Scientist: The target is a putative dihydroxyacetone kinase regulator, possibly just one domain of it: MPREKPLYRDTLVTVRARAAELYPGEMLFGPTKVAKILGRSRSWVWLHYGSIRDMTCEQIASLIS

The starting antibody Fv, numbered sequentially along each chain, is: VH: EVKLQESGGGLVQPGGSLKLSCATSGFTNRDAYDYWVRQTPEKRLEWVAYISYSGSDKYYPDTVKGRFTISRDNAKNTLYLQMSRLKSEDTAMYYCARQEPGKGLSYWGQGTTVTVSS VL: DIVLTQSPSSLSASLGDTITITCHASQNVDKFLSWYQQKPGNIPKLLIYKAFTLHTGVPSRFSGSGSGTGFTLTISSLQPEDIATYYCQQDFEEPFTFGGGTKLEIK

Predicted structure:
């Protein structure tokens, strides 16, 4: 299996908690919701991560780790 | 060439409803957001709503939240704005527009006029 | 809500002049400010995004600067086709807002 990034597990826990709080019951998040989960704006996410699409919590945690 | 064209405007009584359409053609960036922006008779520009390509993100200012619904049908390349409980202050030219990631509103339609009067 | 205040509200200038329009944001918007041109009877057109990046096809006599709360649009070597109303717009934080516009006339 590929090596997990050192912060991935802790990051995923945080991302899941924020996503459940902000968007209960949702599993897939568009760029605006990704930004809100990260405590940022969509413009900030585009600047720092470029073009993104709908993501799961696992994909969000992988992106920012 | 990306093109946007609005339709469905008209004269409506206060409290009435109207559904606007925006036909899109040309290259579709699936990471882009589509918008409704209106221009009042006083020439003020106001953001009304946006939607992601998938429809997973929809957002509204408080002035229209609960009264307006943005939606899209990607099989028909069409964006919609359902307007309900219309007020005189909703009178405006309604534009659809597109924002590609990291940019501004690069593409605009020609607009469709909505007039709310008794 | 972030209020964008443009100065001046209107401006009259001569062909060949260099003019400056300002946009003040009531809160920090980082560099997430765009400028639009609307010629009489026409639809809005994007000029500048991310405070200073020229949109494709926009002449280099247009330039933008600023960050945070203070932003400037500069138009050098004014041409007859620059007669328009200019709007700033922030997409830092919803609700996204526009400035009140600056009407440019050429005397």
């Amino acid at each position: 299996m590929p090596r997990e990034k050192p912060l991935y597990r802790d990051t995923l826990v945080t991302v899941r908690a924020r996503a459940a709080e902000l968007y209960p019951g949702e599993m897939l998040f568009g760029p605006t919701k990704v930004a809100k989960i990260l405590g940022r704006s969509r413009s900030w996410v585009w600047l720092h991560y470029g073009s993104i699409r709908d993501m799961t919590c696992e994909q969000i945690a992988s992106l920012i780790s | 060439e990306v093109k946007l064209q609005e339709s469905g405007g008209g004269l409506v009584q206060p409290g009435g409803s109207l559904k606007l359409s925006c036909a899109t053609s040309g290259f579709t960036n699936r990471d882009a957001y589509d918008y409704w922006v209106r221009q009042t008779p006083e020439k003020r520009l106001e953001w009304v709503a946006y939607i992601s390509y998938s429809g997973s993100d929809k957002y509204y200012p408080d002035t229209v939240k609960g009264r307006f619904t943005i939606s899209r049908d990607n099989a028909k390349n069409t964006l919609y704005l359902q307007m309900s409980r219309l007020k005189s202050e909703d009178t405006a030219m309604y534009y659809c527009a597109r924002q590609e990631p990291g940019k501004g509103l690069s593409y605009w339609g020609q607009g469709t006029t909505v007039t709310v009067s008794s | 809500d972030i209020v964008l205040t443009q100065s001046p509200s209107s401006l009259s200038a001569s062909l060949g002049d260099t003019i400056t329009i300002t946009c003040h944001a009531s809160q920090n918007v980082d560099k997430f400010l765009s400028w639009y041109q609307q010629k009489p009877g026409n639809i809005p057109k994007l000029l500048i995004y991310k405070a200073f990046t020229l949109h494709t096809g926009v002449p280099s006599r247009f330039s933008g600067s600023g960050s945070g709360t203070g932003f400037t649009l500069t138009i050098s070597s004014l041409q007859p086709e620059d007669i328009a109303t200019y709007y700033c717009q922030q997409d830092f934080e919803e609700p996204f807002t526009f400035g009140g516009g600056t009407k440019l006339e050429i005397k």

Colleague: All the structures and effects here are computed predictions, and none has been confirmed by experiment.

Scientist: What does VH D57Y do? That CDR-H2 aspartate lies against target G30 and T32 and hydrogen-bonds to the T32 backbone.

Colleague: It is expected to make little difference, so the parent sequence stays. The antibody adopts another pose, with the tyrosine against target R42 and S43. That arrangement may offset the loss of the original contacts.

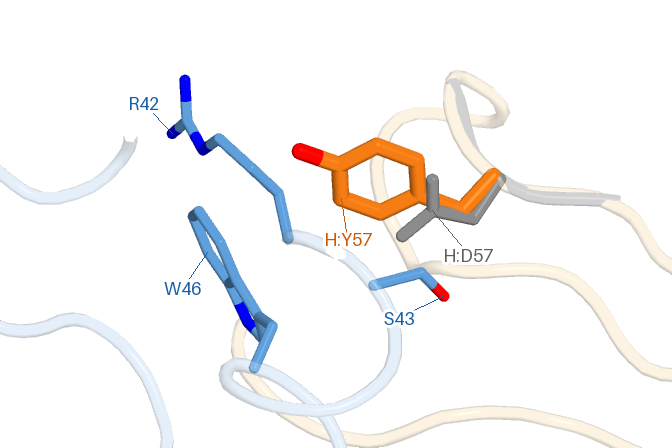
VH D57Y near target R42, S43 and W46, with the old binder laid onto the new pose, the old side chain gray, the new one orange and target residues blue. Here and below, any dashes link polar atoms that lie close in one sampled model; the discussion ignores those that don't recur across predictions.

Scientist: And VL D91Y? This CDR-L3 aspartate hydrogen-bonds to target S43 through its side chain and backbone.

Colleague: That mutation is expected to hurt, and is dropped. The antibody docks differently, with the tyrosine touching target H48 and bonding to it through its own backbone. A bulky ring probably cannot replace a short carboxylate beside S43.

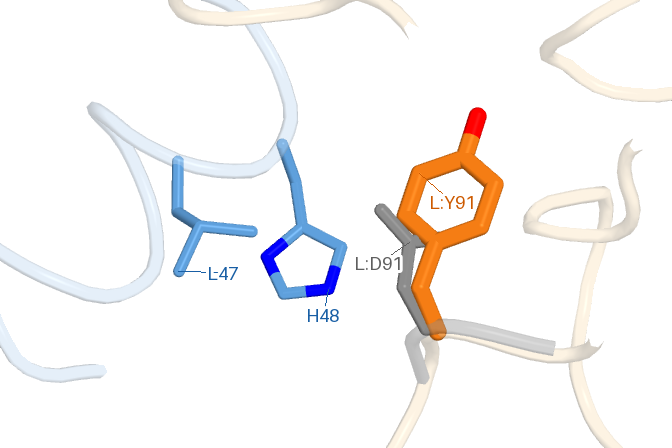
VL D91Y with target L47 and H48, the old binder overlaid on the new pose.

Scientist: VL K31, in CDR-L1, rests against target L47. What about K31I?

Colleague: It is expected to help, and the variant becomes the parent sequence. The isoleucine only grazes L47, and VH Y50 loses its hydrogen bond to target R42, so the contacts don't explain the gain. Shedding a positive charge may suit this basic target.

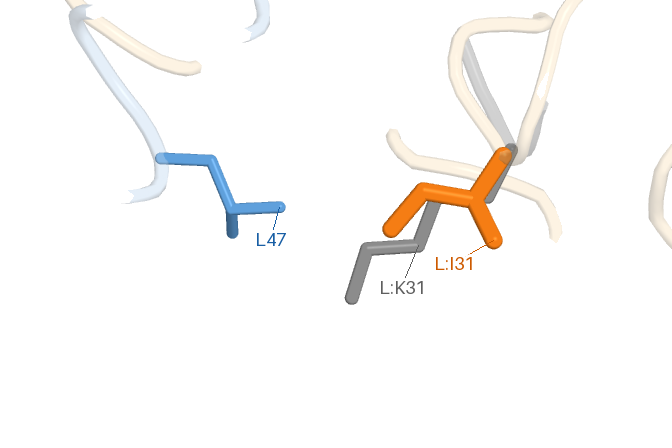
VL K31I beside target L47.

Scientist: Next door, VL F32 sits against target S43, W44 and L47. How does F32L fare?

Colleague: It is expected to hurt badly, so phenylalanine stays. Leucine reaches the same residues, and VL I31 and D91 gain contacts, but VH Y33 and S54 lose their hydrogen bonds to target T32 and D54, respectively. A flat ring probably fits this helical patch better and keeps both chains seated.

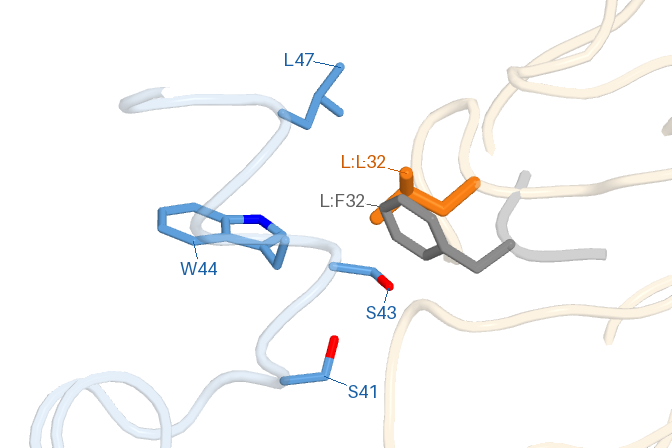
VL F32L among target S41, S43, W44 and L47.

Scientist: What about VH D57L? In this parent sequence, the aspartate touches target G30 and T32, bonding to the T32 side chain and the backbones of T32 and K33.

Colleague: A large setback is expected, and the aspartate is kept. The pose changes, leaving leucine against target S43. Its side chain cannot accept hydrogen bonds, which likely removes an anchor at the start of the T32 helix.

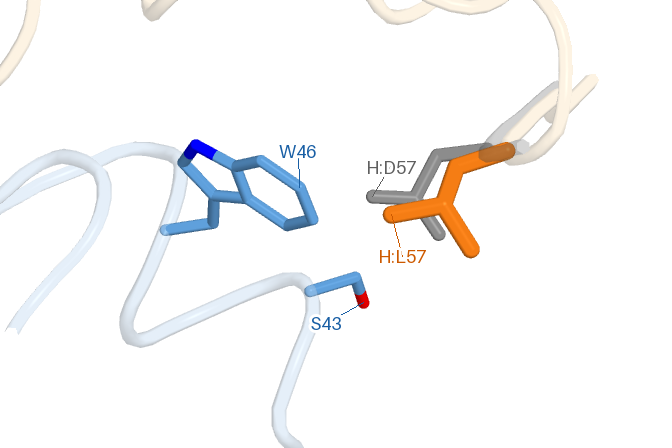
VL-paired VH D57L with target S43 and W46, the old binder overlaid on the new pose.

Scientist: VL F92, in CDR-L3, just brushes target S41. What happens with F92H?

Colleague: This one is expected to help, and it joins VL K31I in the parent sequence. Histidine's contact with S41 is equally faint, so no new interaction accounts for it. A smaller, more polar ring may be more comfortable at the edge of the interface.

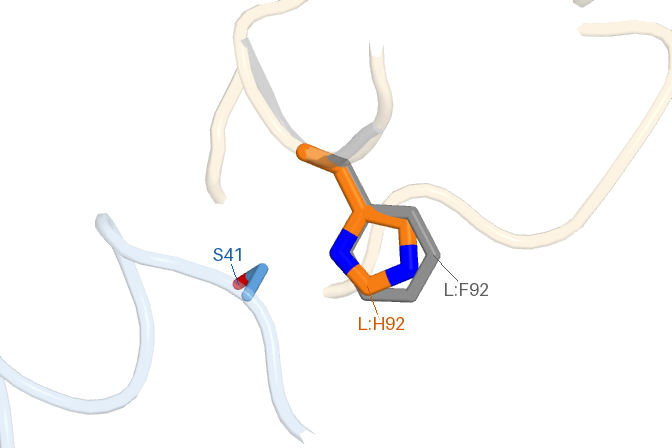
VL F92H beside target S41.

Scientist: In the same loop, VL F96 leans on target R42. And F96N?

Colleague: No real change is expected, and it isn't carried forward. Asparagine makes no lasting contact with the target. VH Y50 regains its hydrogen bond to R42, while VH D57 loses its bond to the T32 side chain, so the changes may cancel.

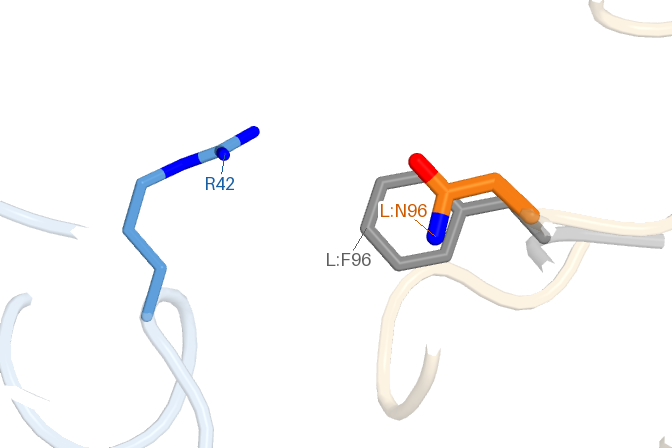
VL F96N near target R42.

Scientist: What does VH G102P do? That CDR-H3 glycine only skims target W46.

Colleague: It is expected to hurt, so glycine remains. Proline hardly meets W46 either. VH R30 comes against target R53, but VH D57 loses its bond to the K33 backbone. A proline directly after VH P101 may stiffen the loop into a less suitable shape.

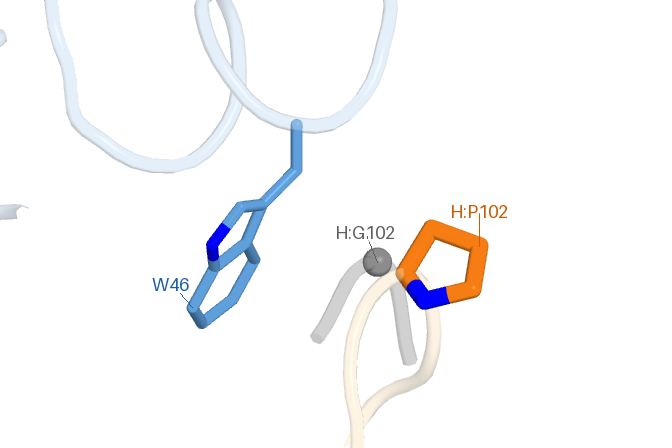
VH G102P near target W46.

Scientist: Suppose VH D57Y goes into the current parent sequence, where the aspartate still touches target G30 and bonds to T32 and K33?

Colleague: Here it is expected to hurt severely, and is set aside. The antibody reorients, with tyrosine bonding to target R42 and lying against S43. The same mutation is neutral in the starting design, perhaps because the aspartate's network is less developed there and the rearranged pose has a weaker parent to match.

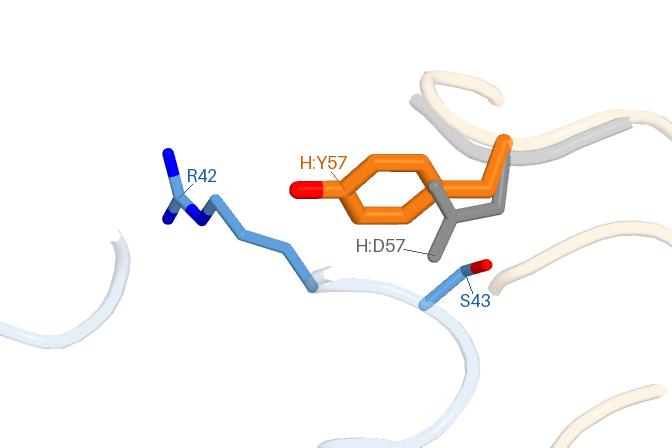
VH D57Y with target R42 and S43, the old binder overlaid on the new pose.

Scientist: VH Y33, in CDR-H1, nestles against target P31, R42 and W46, and hydrogen-bonds to the side chain and backbone of T32. What about Y33F?

Colleague: The mutation is expected to help, and it enters the parent sequence. Phenylalanine keeps the contacts with P31, R42 and W46 and gives up the bonds to T32. The ring seems to be what matters. With VH Y50 and D57 already bonding to T32, the hydroxyl may not repay the cost of burying it.

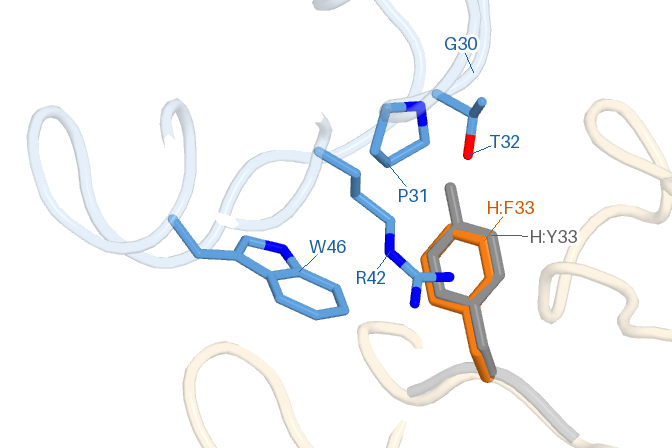
VH Y33F among target G30, P31, T32, R42 and W46.

Scientist: VH P101, in CDR-H3, lies against target W46 and S51. How does P101K do?

Colleague: It is expected to hurt a great deal, so proline stays. Lysine touches those residues and target G50 too, but VH D31 no longer rests against S51, nor VL F96 against R42. Losing proline's compact rigidity probably unsettles the fit, and a positive charge may add to the cost.

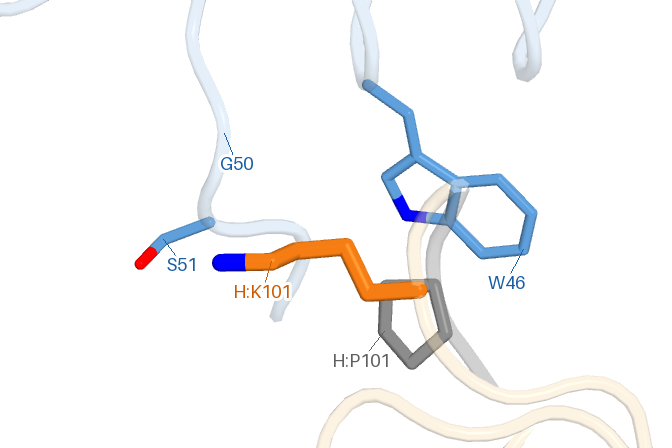
VH P101K with target W46, G50 and S51.

Scientist: And VL F32V, replacing the ring that meets target S43, W44 and L47?

Colleague: The expected harm is large, and the parent sequence stands. Valine reaches only S43, and VL D91 loses its hydrogen bonds to that serine. Valine looks too short to cover the patch, and the ring may also help hold D91 in register.

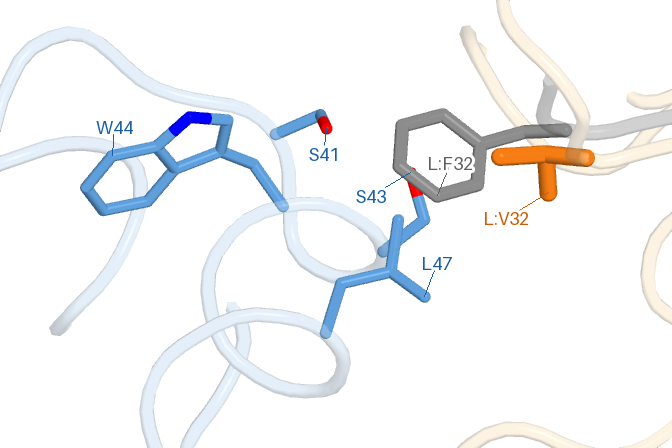
VL F32V with target S41, S43, W44 and L47.

Scientist: With VH F33 in place, what does VH G102P do? The glycine still just grazes target W46.

Colleague: Again it is expected to hurt, and is left out. Proline has no persistent target contact. The VH R30 contact with R53 reappears, the VH D57 bond to K33 goes, and now VH P101 also leaves target S51. That fits a loop that needs glycine's backbone freedom.

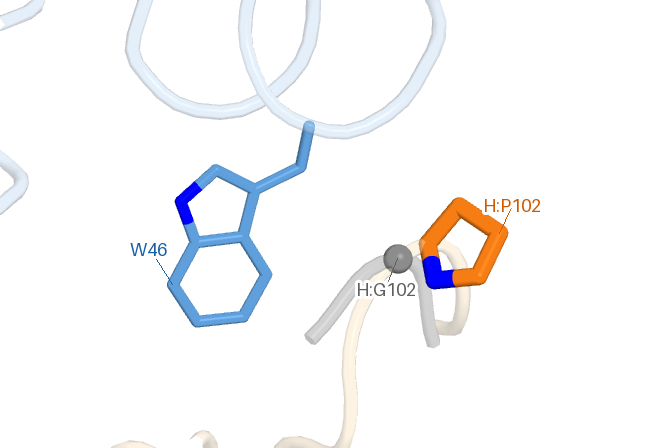
VH G102P and target W46.

Scientist: What about VL F32Y, which adds a hydroxyl to the ring against target S43, W44 and L47?

Colleague: It is expected to hurt, though less than leucine or valine, so phenylalanine is retained. Tyrosine touches the same residues, and the contacts show no clear cause. The ring probably preserves much of the fit, while the hydroxyl finds no partner on the target.

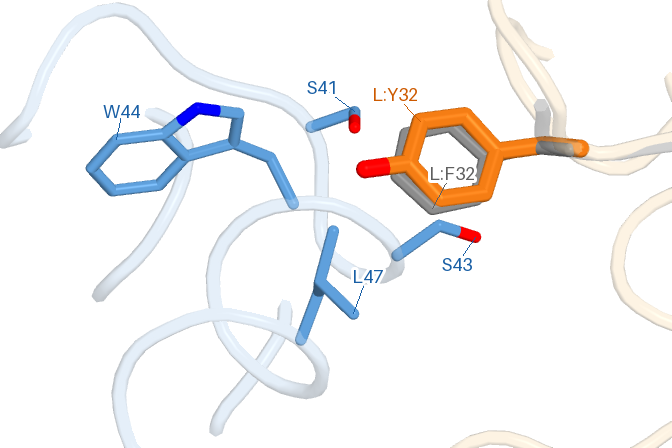
VL F32Y among target S41, S43, W44 and L47.

Scientist: How about VH P101F, where proline meets target W46 and S51?

Colleague: That variant is expected to hurt too, and isn't kept. Phenylalanine adds contact with target G50 and VH Y50 bonds to R42, but VL F96 comes away from R42. As with lysine, the extra reach apparently cannot make up for proline's shape, though the uncharged ring costs less.

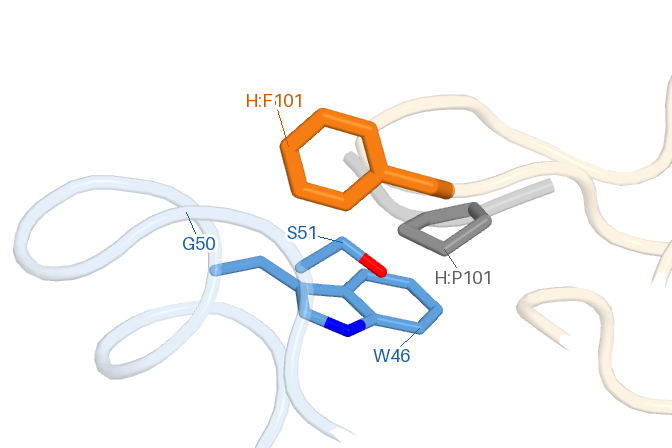
VH P101F with target W46, G50 and S51.

Scientist: VH S54, in CDR-H2, hydrogen-bonds to target D54. What does S54D do?

Colleague: It is expected to hurt considerably, so serine stays. The pose shifts and the new aspartate lands against target W46. VH S56 loses its bond to target D54, VH D57 its bond to the T32 side chain, and VH Y59 its contact with T32. Swapping a hydrogen-bond donor for a like charge probably pushes the loop away from the target's aspartate.

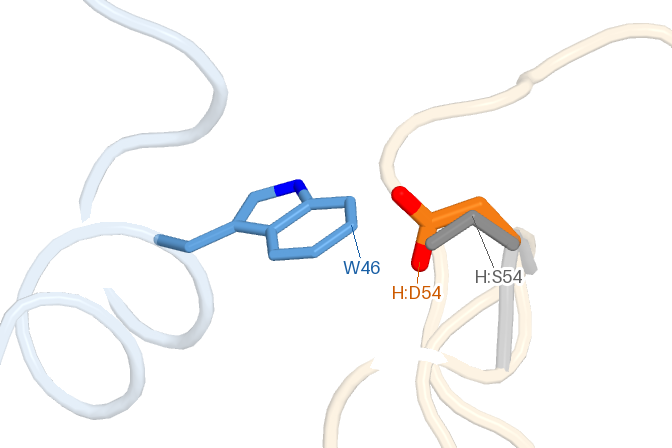
VH S54D near target W46, the old binder overlaid on the new pose.

Scientist: And VH D31Q? This CDR-H1 aspartate touches target S51 and R53, with a hydrogen bond to the serine and a salt bridge to the arginine.

Colleague: Its expected effect is about neutral, and the parent sequence is unchanged. Glutamine keeps the S51 bond and trades R53 for contact with target I52. The salt bridge therefore looks replaceable, perhaps because water competes for those charges.

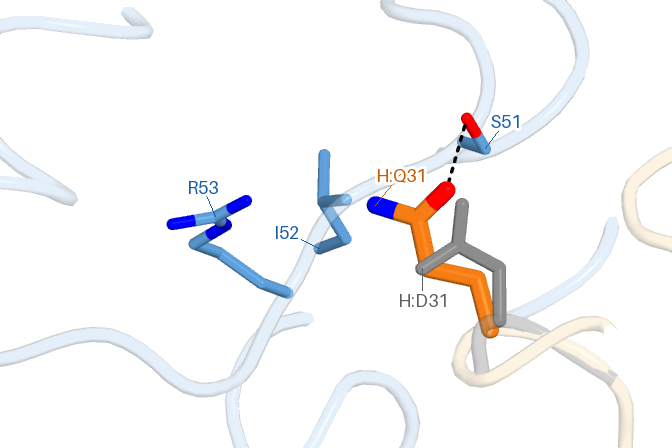
VH D31Q with target S51, I52 and R53.

Scientist: VH Q99, in CDR-H3, hydrogen-bonds to target R42 and rests against W46. What about Q99F?

Colleague: It is expected to hurt heavily, so glutamine is kept. Phenylalanine still meets W46 but loses the bond to R42. That well-surrounded arginine probably needs a polar partner here, and the ring may also crowd it.

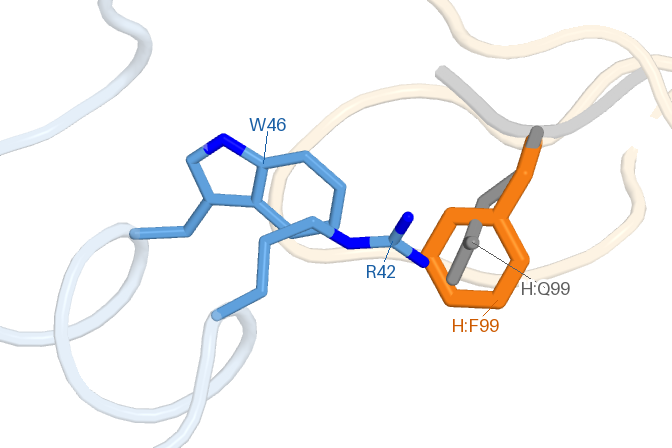
VH Q99F with target R42 and W46.

Scientist: Which design comes out best overall?

Colleague: The one carrying VL K31I, VL F92H and VH Y33F. It is predicted to be far better than the start, with a confidently modelled interface: VH: EVKLQESGGGLVQPGGSLKLSCATSGFTNRDAFDYWVRQTPEKRLEWVAYISYSGSDKYYPDTVKGRFTISRDNAKNTLYLQMSRLKSEDTAMYYCARQEPGKGLSYWGQGTTVTVSS VL: DIVLTQSPSSLSASLGDTITITCHASQNVDIFLSWYQQKPGNIPKLLIYKAFTLHTGVPSRFSGSGSGTGFTLTISSLQPEDIATYYCQQDHEEPFTFGGGTKLEIK

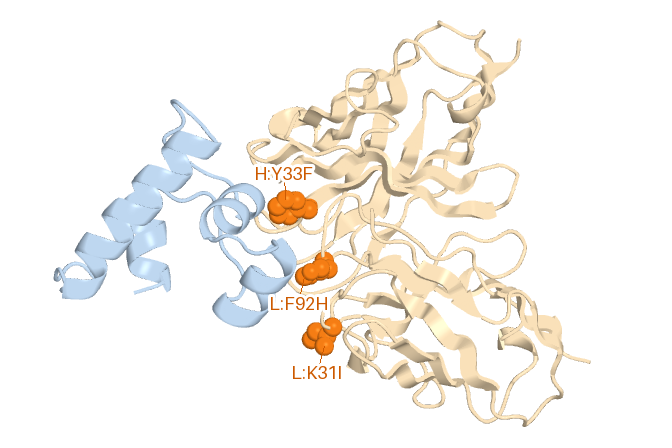
The whole final complex, with the target pale blue, the binder pale orange and the side chains that differ from the start as orange spheres.

Scientist: So what does this target want from a binder?

Colleague: The predictions favor phenylalanine over tyrosine at VH 33, against target P31, R42 and W46, and at VL 32, against S43, W44 and L47. They also favor well-placed polar partners: VH D57 for target T32 and K33, VH S54 for target D54, VH Q99 for R42 and VL D91 for S43. CDR-H3 does best keeping compact P101 and flexible G102 beside W46.

The edges allow more freedom. Isoleucine is favored at VL 31 and histidine at VL 92, while VH 31 tolerates glutamine and VL 96 asparagine. The predictions argue against shrinking VL F32, replacing the polar anchors with hydrophobic or aromatic side chains, putting lysine or phenylalanine at VH 101 or proline at VH 102, and facing target D54 with another acid.